The target is a DUF493 domain-containing protein from Gammaproteobacteria, and the sequence used here may be just one domain of it. The binder is a 125-residue nanobody, numbered sequentially along its chain.

Target sequence: MHLNEELWEFPCEFPLKVMGPSEAPLQTIFGAIINKYLPEFDPSTLGIKKSRTGKHQSVTATLWVTDKKQVLGLYEDLAAHQENSSDISLVL

Starting nanobody: QVQLVESGGGLVQAGGSLRLACIASGRTSILQVMAWFRQAPGKEREFVAAIVLEVGAAYYGESVKGRFTISRDNAKNTVYLQMNRLKPEDTAVYFCAAQRNLLPALAFPENYDFWGQGTQVTVSS

Backbone model:
Amino acid sequence: MHLNEELWEFPCEFPLKVMGPSEAPLQTIFGAIINKYLPEFDPSTLGIKKSRTGKHQSVTATLWVTDKKQVLGLYEDLAAHQENSSDISLVL
Amino acid sequence: QVQLVESGGGLVQAGGSLRLACIASGRTSILQVMAWFRQAPGKEREFVAAIVLEVGAAYYGESVKGRFTISRDNAKNTVYLQMNRLKPEDTAVYFCAAQRNLLPALAFPENYDFWGQGTQVTVSS
Repeated sequence: MHLNEELWEFPCEFPLKVMGPSEAPLQTIFGAIINKYLPEFDPSTLGIKKSRTGKHQSVTATLWVTDKKQVLGLYEDLAAHQENSSDISLVL
Repeated sequence: QVQLVESGGGLVQAGGSLRLACIASGRTSILQVMAWFRQAPGKEREFVAAIVLEVGAAYYGESVKGRFTISRDNAKNTVYLQMNRLKPEDTAVYFCAAQRNLLPALAFPENYDFWGQGTQVTVSS
């Protein structure tokens, strides 16, 4: 994704994708992290896709963020989850 | 103006360790993310690791997760890449990169505004 050359300004759309094993409760984990910072976000709207082999899944959200602190919090919590479990293998 | 200078590359045996450093200078207060990418001959640049400087959140490419650790020392405007259990396939030029914005898709090189010149890492079998 390529944003315009001007400074990043809020509010804005923020696309975010997480990947992990197909057996992980990835939608639940990602939805809970998002709801911590965006309480009205509906996790049932998350887009889920499986890899060609079915061993991995990706979950995609396009978030409406209004503050830099929301983005920092999302990144911090996703990194902590990636570090402490095998449920999130990659954040995009 | 921001300048990035990498150091710490070299030749190491498989199974060994190296620690890379990237020192940022100039208007470093505008930087939000610093990252490492690598490029082997004939291949595209591959994401290695990124760190969100304000909160220290770290991210890794799948091929290095568990072996490499990115860290920061904001007082020194420096990020480090500790590389353990090195394999011959880790041989590449390692580039430090930085971005001014908290852009999504931290693994995409086109989202980074500033780049170092690279440091060679060679892992012999």

The site on the target combines a helical face running from K68 to Q82, strand residues around F14 and V91, and loop residues such as W8. In the starting design, the binder's CDR2 and CDR3 meet around target Y75, while its CDR1 and framework add contacts on either side. All structures and outcomes below come from calculation, and none has been measured in an experiment.

Round 1 makes the replacement V55Y in CDR2, and the variant is predicted to bind far worse than the starting design. The binder's valine rests against E76 on the target helix. With tyrosine there, the calculation finds no reliable placement for the nanobody. A likely reason is that the large ring cannot fit so close to the helix.

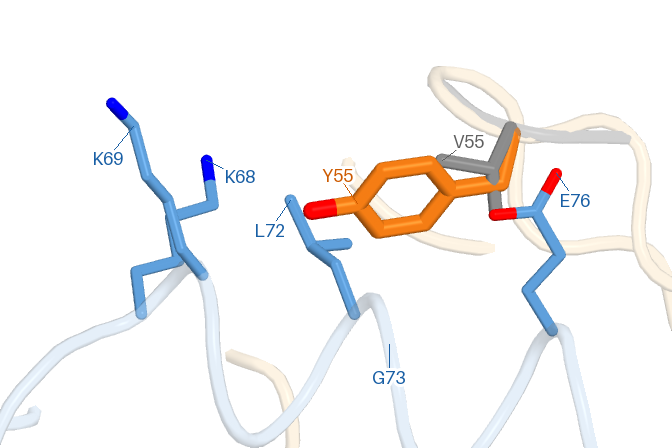
V55Y overlaid on the earlier design's pose near target L72 and E76, with the old side chain in gray, the new one in orange and target residues in blue. Dashes in these pictures mark polar contacts in a single prediction; some don't hold up in repeat predictions, and the text doesn't count them.

Round 2 combines V52L, A58G and Y59N, all in CDR2, and is strongly disfavored by the calculation. Binder V52 lies against target Y75, and A58 only grazes A79 and Q82. Binder Y59 covers target Y75, A79 and V91 and hydrogen bonds to the Y75 backbone. The variant has no dependable binding mode. A short, polar asparagine may leave that nonpolar patch poorly covered, but the three effects cannot be separated.

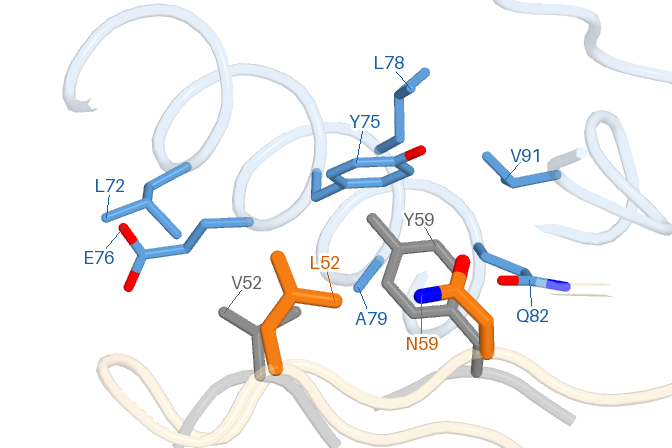
Y59N and V52L beside target L72, Y75, A79 and V91.

Round 3 tries L106I in CDR3, with essentially no change in predicted binding. Both side chains lean on target Y75, so this contact seems to accept either branching pattern. The starting nanobody remains the best design so far.

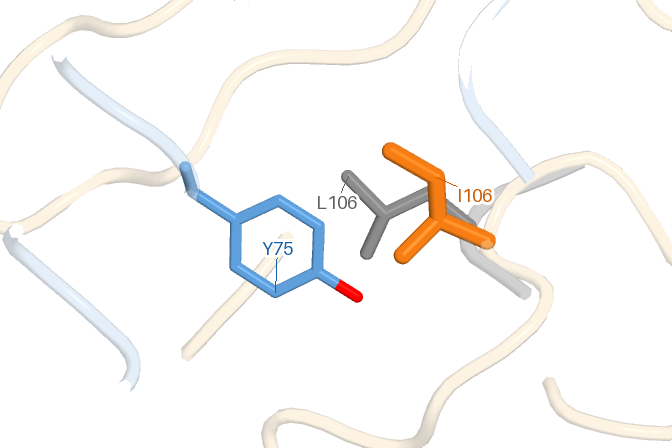
L106I next to target Y75.

In round 4, E54D and Y59R in CDR2 come with A105H in CDR3, and predicted binding is far worse. Binder E54 forms a salt bridge with target K68 and touches L72, while A105 only brushes target Y75 and L92. The variant cannot be placed with any certainty. Aspartate may be too short to reach K68, and arginine brings a charge to the nonpolar patch under binder position 59. Either could contribute, as could the larger histidine.

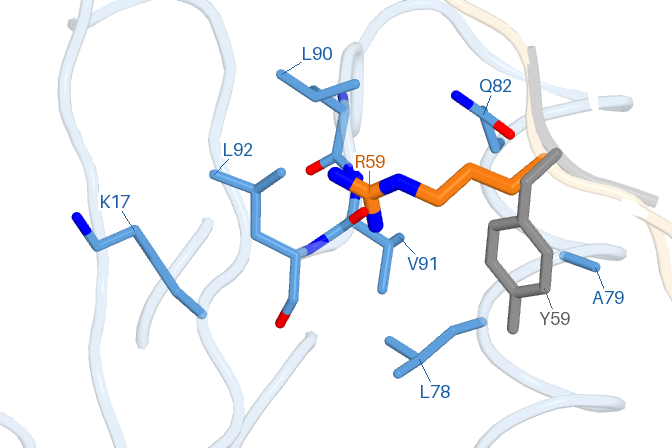
Y59R superposed on the earlier design's pose, near target K17, A79, Q82 and V91.

Round 5 pairs E54W with L103V in CDR3, and the calculation heavily disfavors the pair. In the starting design, the backbone of binder L103 hydrogen bonds to target Y75, a bond valine could in principle keep. Tryptophan, however, cannot replace the salt bridge from E54 to target K68. That makes it a plausible culprit, though no well-defined complex emerges to support the idea.

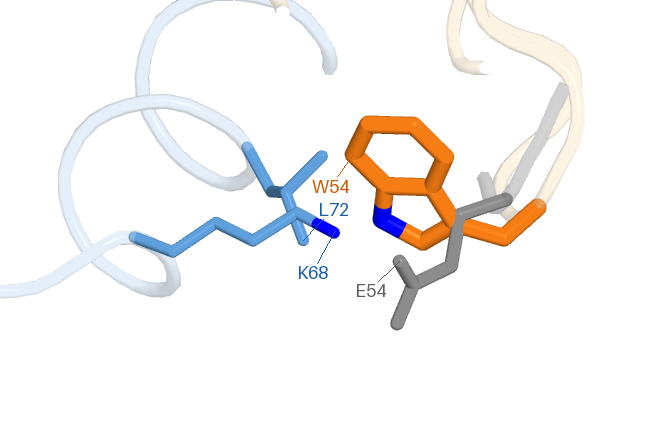
E54W laid over the earlier design's pose, with target K68 and L72.

Round 6 introduces A58R, L103A and L106V, and this variant is predicted to bind much worse. A long, charged side chain replaces an alanine at the edge of target A79 and Q82, and both CDR3 leucines near target Y75 shrink. The nanobody's position becomes uncertain. Lost nonpolar surface in CDR3 or crowding by the arginine could each be responsible.

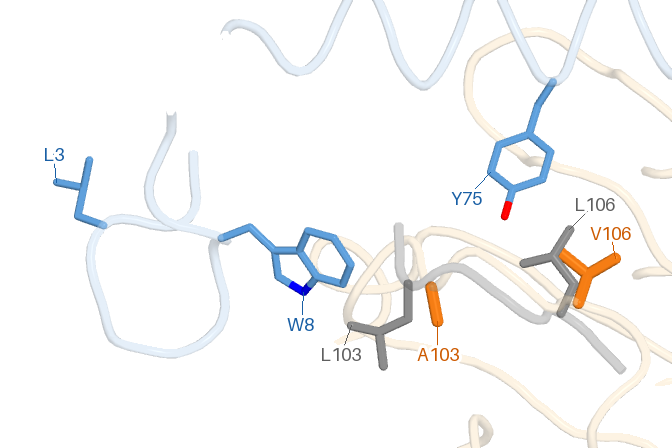
L103A and L106V with target L3, W8 and Y75.

Round 7 tests P104D alone in CDR3, and the calculation disfavors it. The binder's proline sits on target F14 and P15, whereas the aspartate variant settles into no clear arrangement. A short, negatively charged side chain probably suits these nonpolar residues poorly, especially on a target that is acidic overall.

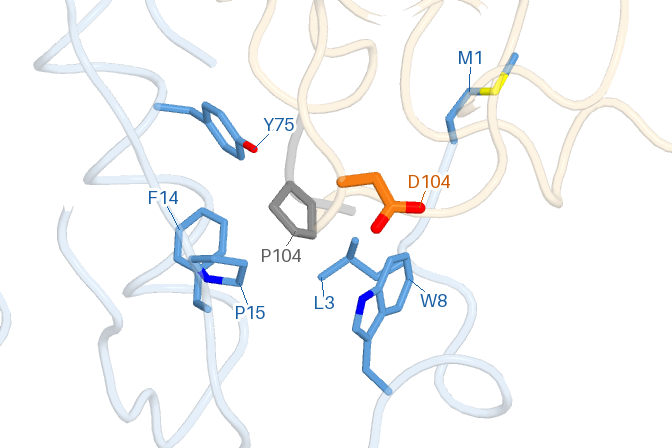
P104D near target W8, F14, P15 and Y75.

Round 8 brings together V55I, Y59G and L103F, which the calculation strongly disfavors. Glycine removes the whole side chain that covers target Y75, A79 and V91. The other replacements add bulk beside target E76 and near Y75. With no trustworthy model of the complex, the emptied patch is only one possible cause.

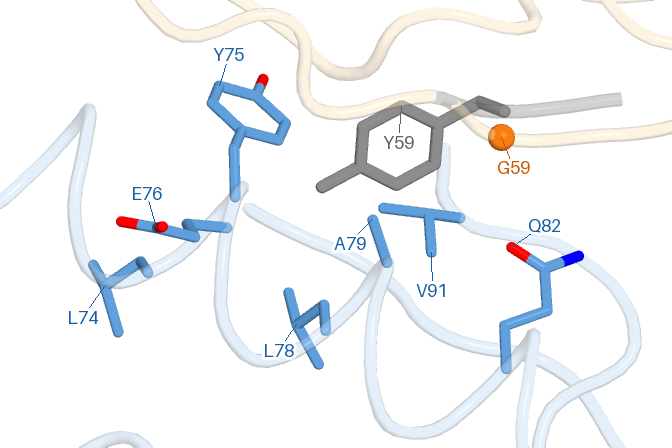
Y59G facing target Y75, L78, A79 and V91.

Round 9 makes Y59L alone, and the variant is predicted to bind far better. Leucine keeps the contacts with target Y75, A79 and V91 while giving up tyrosine's hydrogen bond to the Y75 backbone. In the binder's framework, E62 gains a contact with target S89, and K65 loses its hydrogen bond to the backbone of target I88. A compact, fully nonpolar side chain appears to fit this patch well enough to outweigh the lost bonds. Y59L is carried forward in the new best design so far.

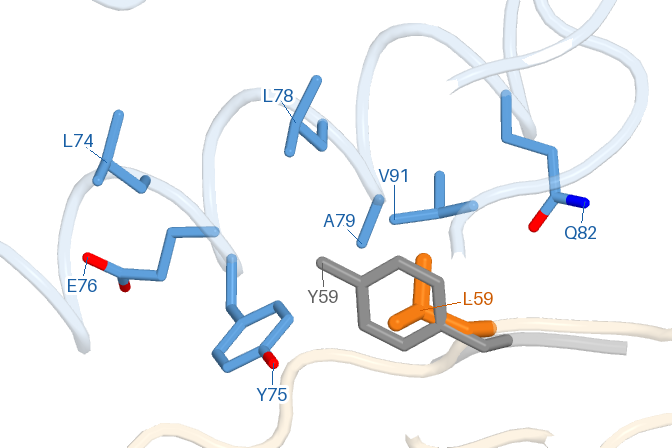
Y59L among target Y75, L78, A79 and V91.

Round 10 adds V52I, V55Y and N101M to that design, and predicted binding drops sharply. Before the replacements, binder V52 touches target Y75, V55 touches L72 and E76, and N101 in CDR3 touches L7. Afterward, no credible placement is found. V55Y is the leading suspect, since it has a similar effect by itself in round 1.

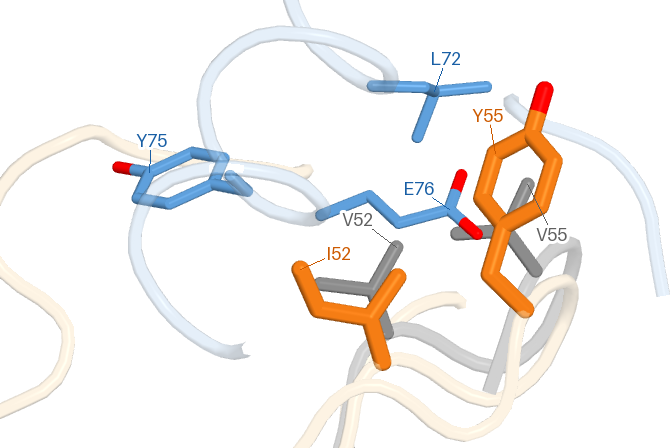
V55Y and V52I alongside target L72, Y75 and E76.

Round 11 tries L103I, which the calculation neither favors nor disfavors. The hydrogen bond from the binder's backbone at this position to target Y75 is no longer seen, and the isoleucine only skims target F14 and Y75. That bond seems to be dispensable here. The replacement is not kept.

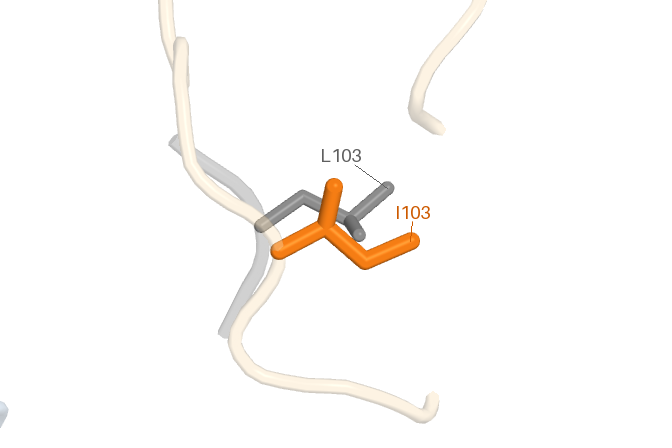
L103I, with no target residue near enough to be drawn.

Round 12 makes V55N and A57F in CDR2, and the result is predicted to bind far worse. Binder V55 lies on target L72 and E76, and A57 lies on Y75 and E76, so both are small residues close against the helix. The variant yields no convincing complex. Phenylalanine may need more room than is available, and asparagine is a poorer partner for a leucine than valine is.

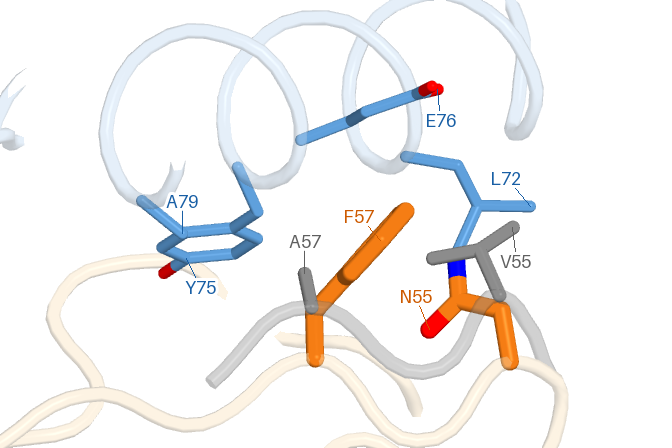
A57F and V55N beside target L72, Y75, E76 and A79.

In round 13, V52I is paired with A105S, and the calculation favors the variant. Isoleucine keeps the valine's contact with target Y75. Serine rests against target L92, which alanine only brushes. Binder E62 also picks up target L90, while binder E54 loses touch with target L72. Closer contact with the strand at the end of the target may explain the gain, though neither replacement can be credited alone. Both join Y59L in the best design so far.

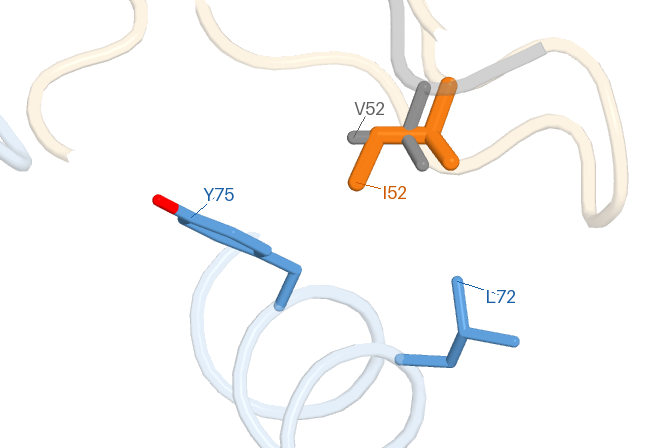
V52I with target L72 and Y75.

Round 14 makes L103I in this new background, and predicted binding stays about level. The leucine has only glancing contact with target W8 and Y75, and the isoleucine has no persistent contact at all. Neighboring binder L102 loses its contact with target L72. Position 103 seems to contribute little in this loop arrangement, and the leucine stays.

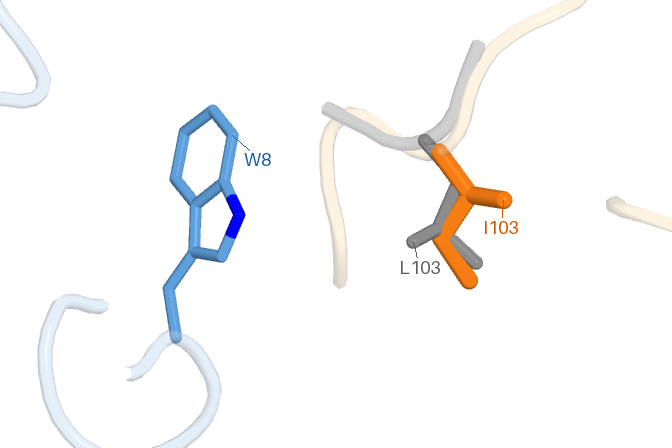
L103I near target W8.

Round 15 combines I30Y in CDR1 with L102I and S105F in CDR3, and is predicted to bind about as well as the best design so far. Binder position 30 makes no lasting contact with the target as either residue. At position 102, isoleucine keeps target V71 and L72 and gains Y75, but loses W8 and K68. Phenylalanine at 105 keeps target L92 and also reaches P15. Gains and losses may cancel, and none of the replacements is carried forward.

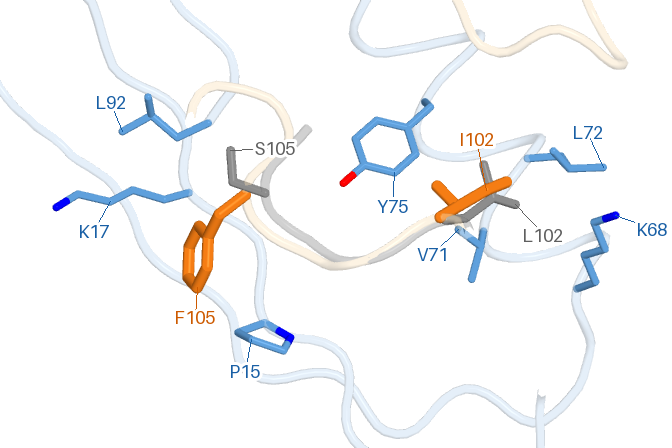
L102I and S105F with target P15, K68, V71, L72, Y75 and L92.

Round 16 makes S105D, and the variant is predicted to bind worse. Aspartate still touches target L92, but binder E62 loses target L90, and binder L102 trades target K68 for Y75. L92 is nonpolar and ends the modelled chain, so its side chain and terminal carboxylate could both be poor neighbors for a negative charge. That would fit with uncharged alanine, serine and phenylalanine all being tolerated here.

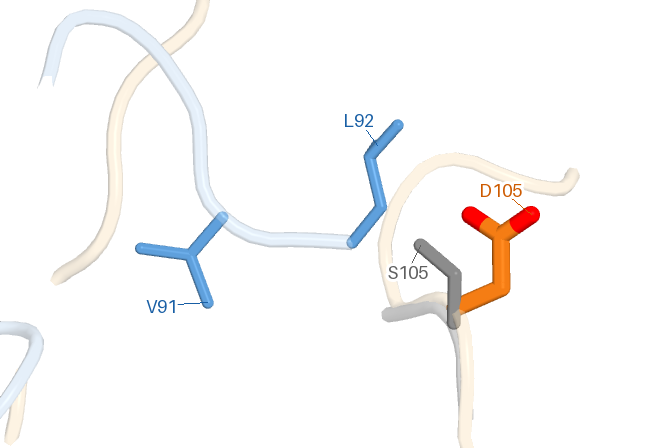
S105D next to target V91 and L92.

Round 17 makes I52V, L103I and P104K, a combination the calculation favors. The restored valine still touches target Y75. Binder I103 now nestles against target W8, C12 and F14, while K104 gives up the proline's contacts with target F14 and P15 and only grazes Y75. Elsewhere, binder Q32 gains target W8, framework F47 gains L90, and E54 regains L72. Binder E62 loses a hydrogen bond to target S89 and its contact with L90, and S105 leaves target L92.

L103I alone makes no clear difference in rounds 11 and 14, so its new contacts probably depend on the accompanying replacements. Removing the proline may let CDR3 rearrange, although P104D shows that removal is not sufficient in itself. The three replacements are carried forward together.

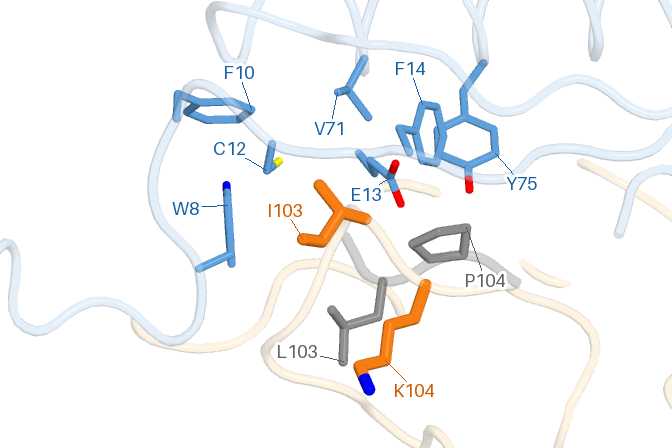
L103I and P104K near target W8, C12, F14 and Y75.

This is the best design overall. It differs from the start by Y59L, L103I, P104K and A105S, is predicted to bind far better, and has a confidently modelled interface.

Final nanobody: QVQLVESGGGLVQAGGSLRLACIASGRTSILQVMAWFRQAPGKEREFVAAIVLEVGAALYGESVKGRFTISRDNAKNTVYLQMNRLKPEDTAVYFCAAQRNLIKSLAFPENYDFWGQGTQVTVSS

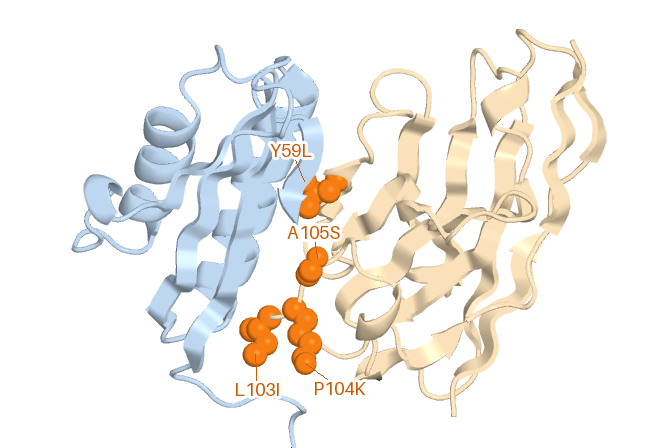
The whole final complex, with the target in pale blue, the binder in pale orange and the side chains that differ from the start as orange spheres.

For this target, the predictions favor a binder that surrounds Y75 with modestly sized nonpolar side chains, here binder V52, A57, L59, L102 and L106. The clearest preference is for leucine over tyrosine at binder position 59, facing target Y75, A79 and V91. In CDR3, L102 spans the target helix and W8, and I103, alongside K104, reaches target W8, C12 and F14. Around this core, the favored designs keep binder E54 and Q32 as polar partners for target K68, and the best design adds framework contacts to target Q82, S85, S89 and L90.

The predictions argue against tyrosine at binder position 55, where the small valine fits against the helix, and against aspartate at 104 or 105. Replacing E54, enlarging A57, or putting a polar residue or glycine at 59 also accompanies much worse predicted binding, though only in combination with other replacements. Swaps among similar nonpolar residues are tolerated at 52, 102, 103 and 106, provided the rest of the interface holds.